A nanobody against a STAS domain-containing protein

Target, a STAS domain-containing protein from Calditrichota bacterium: MEYRSEVKDGILHIHISGNIIFEETADFSRYLDSLLTEEFSAAVLNFSGVTGITSSAIGAVIDFHQKLTAKGRTMRIEGMSEKAYSVFKYFKLDQLFPIER

Starting nanobody, numbered sequentially along the chain: QVQLVESGGGLVQAGGSLRLSCAASGFTLSEHIVYWYRQAPGKEREWVAAIFGSSGFTRYADSVKGRFTISRDNAKNTVYLQMNSLKPEDTAVYYCNVAIVLSGFGYSDYWGQGTQVTVSA

Here is the predicted structure of the unmutated complex.
């Protein structure tokens, strides 16, 4: 999996691609945590390149959302495929943060 | 083989407490999202509480918030639901549930057989 980010106009944009497997979850979580020191009020996770995600990786996204909320920041996901959205909706994550297709 | 076994149900007076257990085998609970659901007679199954992955983040349905607490013991591979200040409306069969997403976006959905909770007025 690959990820990159940029801050533009106070918004952290995170671009994620590939299959997010269990073995990569620790690196993914550390990457997300490293971004918390950046200056931004909102984060947008772009999922357009995501081809798969494990339960542990979903947990890392939820943990990031909690850390953002603790600092008064918001999070949303965009670019999500039908299949990815179905998984997130099954876990009721659409009730925690906005998810756009 | 993946298996979930609930226990701890019973009959209790309103205002009382019960602690439900969901013991898992065949997978590691702390790597997944675990849900408690309940189903009252003649009603649809409804979500009650969830505990998420390694972070241990918890969520609750509004109807149980402040009264119920979900927790996890990783050494025992077990999730608990502590139910306090029970009301007759909490009477239901309680189920634990996990969905395991392995690769791609496919998932397997596992349910226990349930444990009966009856709250008398």

Every structure and outcome here is a model's prediction, and none was measured at the bench.

Round 1. The binder changes were V to P at position 101 and Y to F at 107, both in CDR3. V101 had touched target T54 and F91 and made backbone hydrogen bonds with target S55, while Y107 lay against target Y90. In silico, affinity declined relative to the starting design. No reliable pose emerged. Proline lacks a backbone NH and restricts the chain, which may have disturbed the pairing with S55.

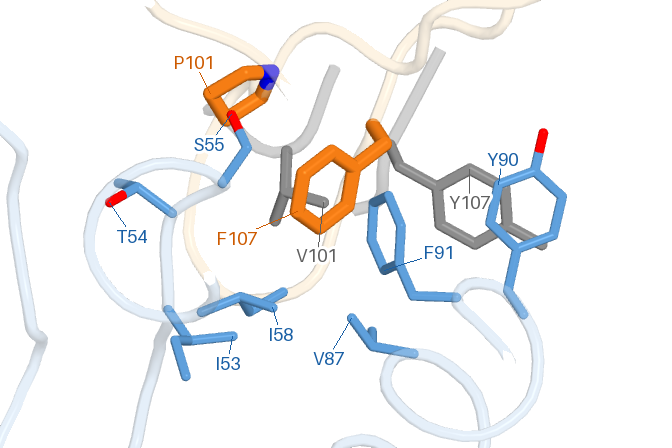
Binder changes V101P and Y107F near target T54, S55, Y90 and F91, with old side chains gray, new ones orange and target residues blue. In every panel, a dashed line is a polar contact in that particular model; the text follows the consensus of the predictions, so the two can differ.

Round 2. H went to N at position 32 in CDR1, and Y to F at 107. The old residues had rested on target S55 and Y90, respectively. This variant was predicted to bind about as well as the starting design. N32 only grazed S55, while F107 met target V87 and Y90. The hydroxyl at 107 seemed dispensable, casting suspicion on the proline in round 1.

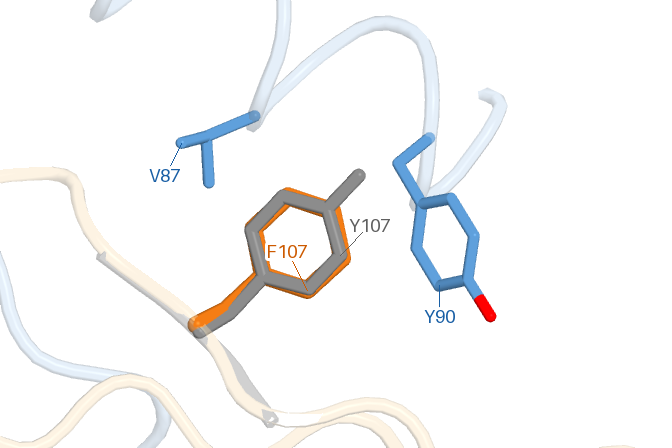
Binder change Y107F with target V87 and Y90.

Round 3. CDR3 took G to A at position 104, Y to Q at 107 and D to Y at 109. G104 had paired backbones with target I53, Y107 had leaned on target Y90, and D109 had hydrogen-bonded to that same tyrosine. The predicted effect on binding was strongly unfavorable. The model found no dependable pose. Replacing both partners of Y90 may have been costly, but the changes could not be separated.

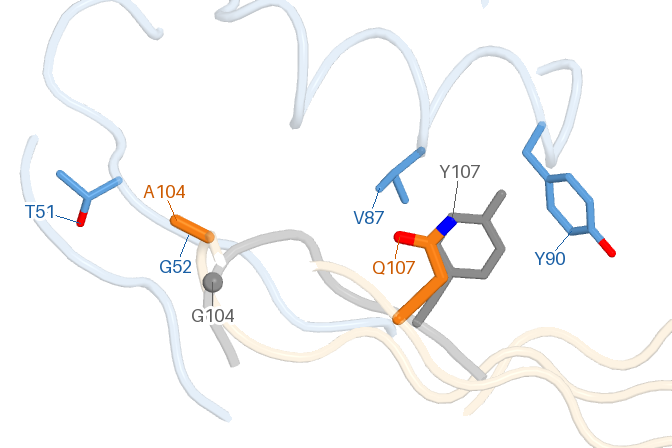
Binder changes G104A and Y107Q with target T51, G52, V87 and Y90.

Round 4. The changes were F to I at position 52 and G to D at 56, in CDR2, and V to L at 101. F52 had touched target I62 and L93, G56 had no lasting contact, and V101 sat by target T54, S55 and F91. Computed affinity was on par with the starting design. Binder I52 met target I62 and L96, D56 stayed free, and L101 reached target I58 but lost the bonds to S55. Binder G104 switched its backbone bond from target I53 to K83. Gains and losses may have cancelled.

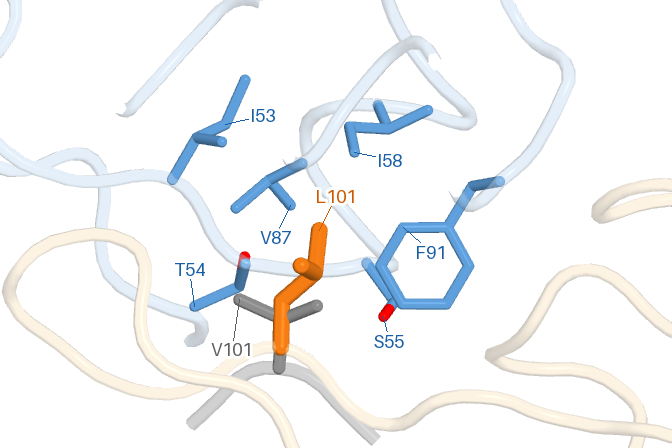
Binder change V101L with target T54, S55, I58 and F91.

Round 5. Y went to F at position 35 in CDR1. The tyrosine had pressed against target F91 and hydrogen-bonded to its backbone. The variant was expected to bind about equally well. F35 kept the ring contact without the bond, and binder R59 slipped off target L96. The ring appeared to matter more than the hydroxyl.

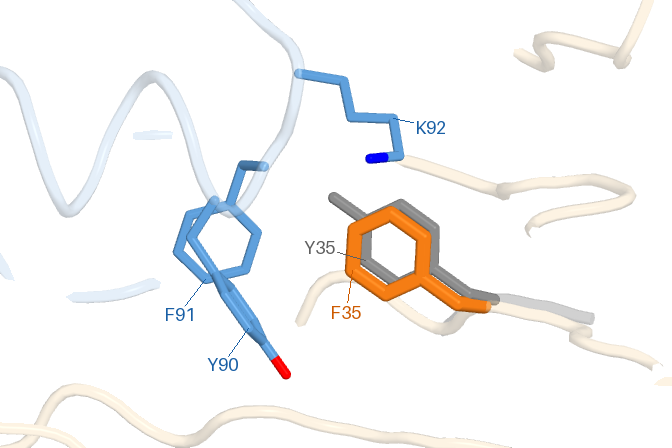
Binder change Y35F with target Y90, F91 and K92.

Round 6. V went to L at position 101, this time alone. The valine had touched target T54 and F91, with backbone bonds to target S55. The modelled effect on binding was favorable, and this became the best design so far. L101 lay against target I58 and F91, binder Y107 gained target V87 and F91, and binder G104 bonded to target K83. The longer side chain probably filled this hydrophobic patch better, outweighing the lost S55 bonds and some lost CDR1 contacts.

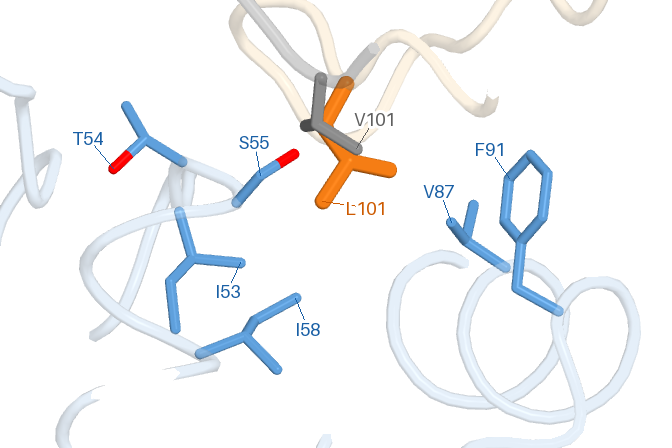
Binder change V101L among target T54, S55, I58, V87 and F91.

Round 7. With L101 in place, I went to L at position 33 in CDR1, where isoleucine now touched target S55. In silico, affinity matched the best design so far. L33 met target I58 and L93 instead, a nonpolar match that brought no evident gain, and I33 stayed.

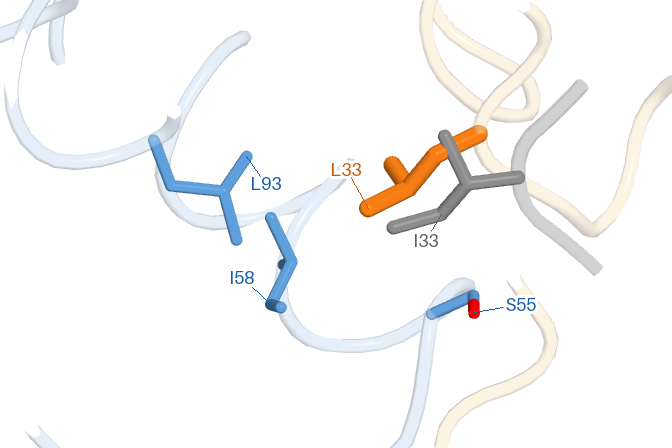
Binder change I33L with target S55, I58 and L93.

Round 8. CDR3 took A to P at position 99, L to R at 102 and G to D at 106. A99 had touched target F91, L102 had no stable partner, and G106 skimmed target K83. The variant was predicted to bind better, and all three changes were kept. P99 lay against target Y90 and F91, D106 formed a salt bridge with K83, and R102 stayed free. Binder S55 also gained hydrogen bonds to target D63 and Q66. Proline's fit against the aromatic rings and the charge pairing were both plausible contributors.

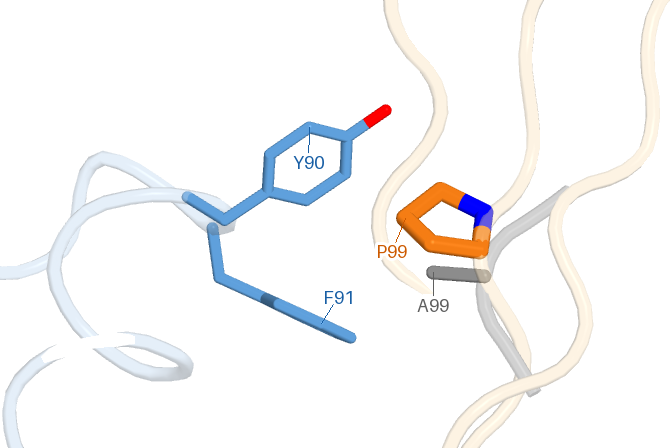
Binder change A99P with target Y90 and F91.

Round 9. S went to I at position 55 in CDR2, and G to Q at 104. The serine had hydrogen-bonded to target D63 and Q66, and the glycine to the backbone of target I53. The predicted effect on binding was neutral, and neither change was kept. I55 rested on Q66, and the Q104 backbone bonded to target K83. These substitute contacts may have covered the losses.

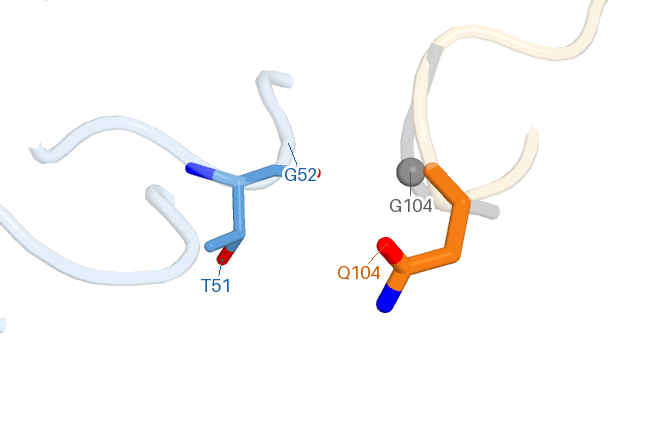
Binder change G104Q with target T51 and G52.

Round 10. G went to A at position 104, where glycine had paired with the target I53 backbone. Computed affinity fell below that of the best design so far. A104 merely brushed target T51 and G52, and binder S55 and Y107 lost target Q66 and F91, respectively. Size alone seemed a poor explanation, since glutamine had been tolerated in round 9. Alanine, however, gave up the I53 bond without a replacement.

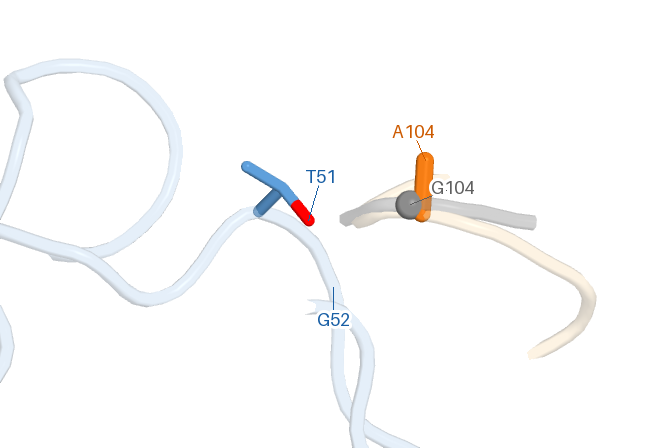
Binder change G104A with target T51 and G52.

Round 11. The changes were Y to F at position 35 and F to Y at 52. Y35 had touched target F91 and K92 and bonded to the F91 backbone, while F52 lay against target I62, L93 and L96. The variant was expected to bind better, and both changes were carried forward. F35 kept its packing, and Y52 took over the bond to F91 while still touching I62 and L93. Binder R59 gained a bond to target Q95, though binder S55 lost its own bonds. The F91 backbone may have been better served from position 52, a change not tested alone.

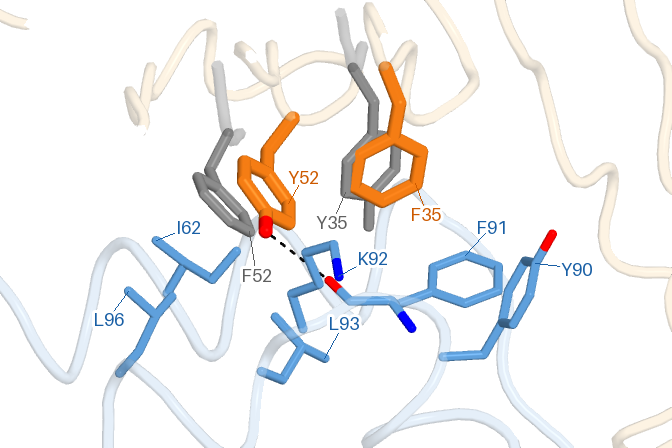
Binder changes F52Y and Y35F with target I62, F91, K92, L93 and L96.

Round 12. E went to L at position 31 in CDR1, F to Y at 35, and F to S at 57 in CDR2. E31 had grazed target S55 and S56, F35 touched target F91 and K92, and F57 covered target I62, Q66 and L96. The modelled effect on binding was strongly unfavorable. L31 reached target F22 and Y35 regained its F91 bond, but S57 hardly reached I62 or Q66. Uncovering that largely hydrophobic helical surface was the likeliest cost.

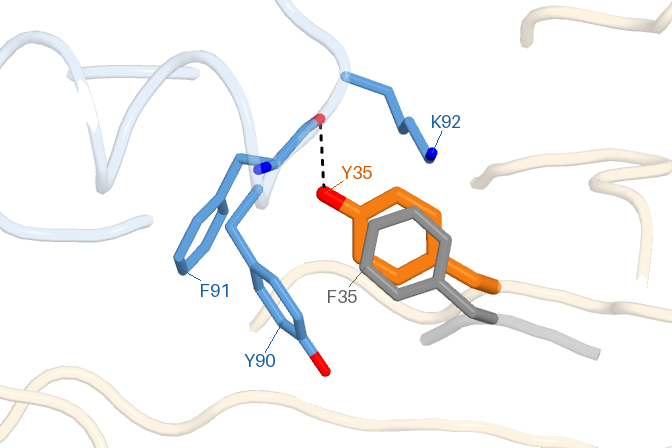
Binder change F35Y with target Y90, F91 and K92.

Round 13. The changes were Y to L at position 52, F to L at 57 and D to E at 106. Y52 had touched target I62 and L93 and bonded to target F91, F57 covered target I62, Q66 and L96, and D106 now only skimmed target K83. In silico, affinity dropped far below the best design so far. Both leucines still met I62, but the F91 bond disappeared, L57 fell short of L96, and E106 had no steady partner. Losing both CDR2 rings together probably left this surface poorly filled.

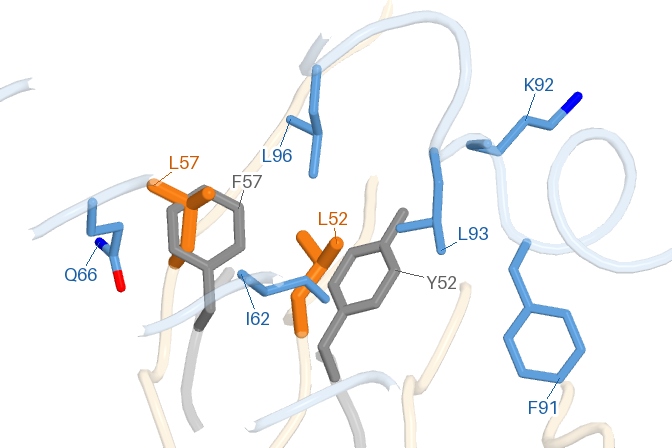
Binder changes Y52L and F57L with target I62, Q66, F91, L93 and L96.

Round 14. E went to N at position 31, and F to Q at 105 in CDR3. E31 had brushed target S55 and S56, whereas F105 nestled among target V50, T51, G52, I53, K83 and A84. The variant was predicted to bind much worse. N31 stayed marginal, and Q105 kept only a faint touch on K83. A flexible polar side chain likely could not replace the ring in that pocket, and new CDR2 hydrogen bonds did not compensate.

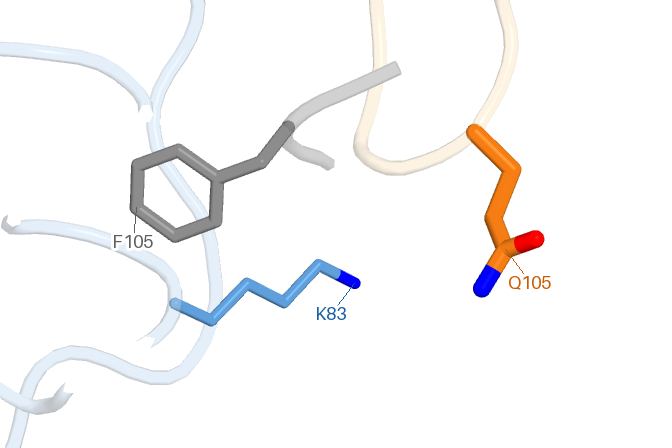
Binder change F105Q near target K83, with the old binder laid onto the new pose.

Round 15. The changes were E to Y at position 31, I to S at 33, and S to G at 54 in CDR2. E31 had lightly touched target S55 and S56, I33 lay on target F91, and binder S54 grazed target S56. The predicted effect on binding was favorable, and all three were kept. Y31 reached target F22, S33 still met F91, and G54 had no lasting contact. Binder Y52 also settled against F91. Aromatic contact with F22, or room freed by the smaller residues, may have helped.

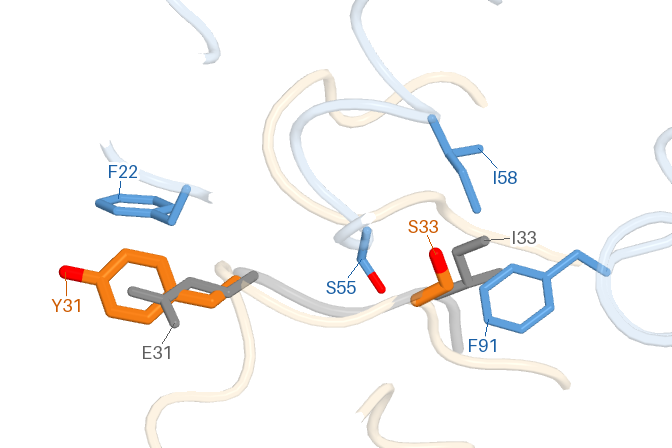
Binder changes I33S and E31Y with target F22, S55, I58 and F91.

Round 16. CDR2 took Y to W at position 52 and G to M at 53. Y52 had touched target I62, F91 and L93 and bonded to the F91 backbone, while G53 skimmed target S55, S56 and G59. Computed affinity improved over the best design so far, and both changes were kept. W52 left F91 to lie along target S56, G59 and I62 and hydrogen-bond to target D63. M53 had no steady partner, and binder Y31 paired backbones with target S56. The broad indole probably suited the flat helix surface around G59, though methionine could have helped indirectly.

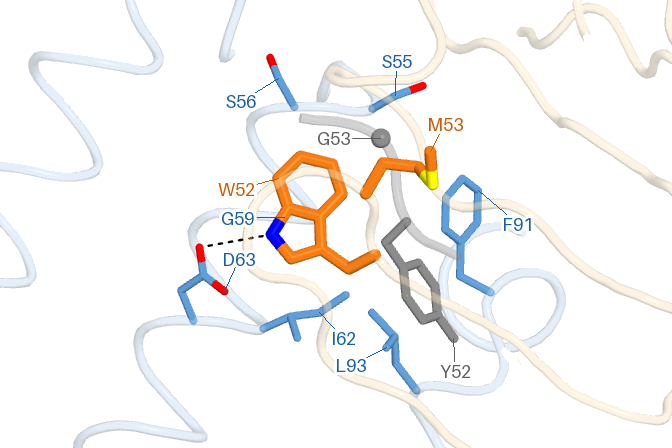
Binder changes Y52W and G53M with target S56, G59, I62, D63 and F91.

Round 17. F went to M at position 35, and S to N at 103 in CDR3. F35 had rested on target F91, and S103 had just reached target N19. The variant was expected to bind much worse. M35 touched target Y90 and F91, and N103 had no stable contact. Binder W52 lost target S56 and D63, and binder H32 lost target S55. A rigid ring at 35 may have supported these neighbors, although N103 could share the blame.

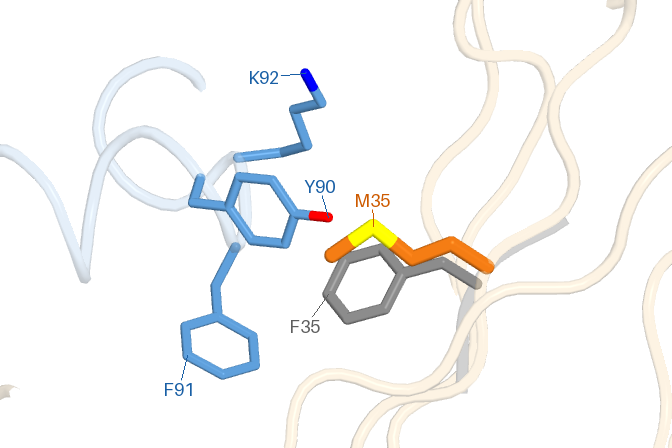
Binder change F35M with target Y90, F91 and K92.

The best design overall came from round 16, with a confidently modelled interface and far better predicted binding than the start.

Final nanobody: QVQLVESGGGLVQAGGSLRLSCAASGFTLSYHSVFWYRQAPGKEREWVAAIWMGSGFTRYADSVKGRFTISRDNAKNTVYLQMNSLKPEDTAVYYCNVPILRSGFDYSDYWGQGTQVTVSA

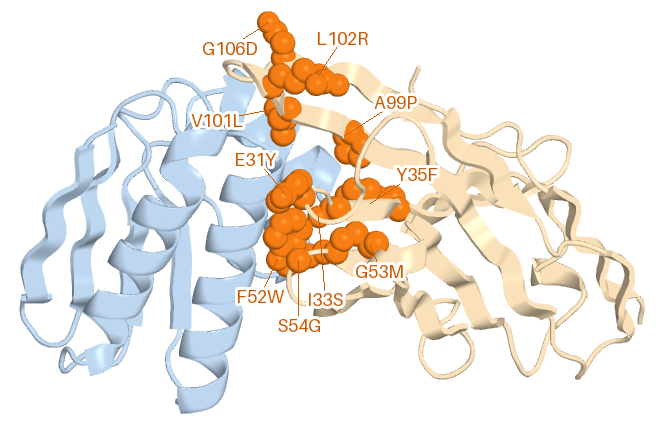
The final complex, with the target pale blue, the binder pale orange and side chains that differ from the start as orange spheres.

The predictions favored a largely hydrophobic interface centered on target Y90 and F91. These were best served by an aromatic ring at binder position 35, proline at 99, leucine at 101 and an aromatic at 107, with N97 and D109 hydrogen-bonding to Y90. Binder F105 filled the pocket between target V50 to I53 and the helix bearing K83, A84 and V87, while G104 paired with the I53 backbone. The target surface from G59 to Q66 favored large aromatics at binder 52 and 57, with tryptophan at 52 also bonding to target D63. Binder Y31 covered target F22 at the edge.

The predictions argued against alanine at binder 104 and, less cleanly because other changes came along, against proline at 101, replacing Y107 and D109 together, and losing the rings at 35, 57 or 105. Individual hydrogen bonds could often be traded, whereas the large predicted losses all came in variants that removed an aromatic side chain from its place at the interface.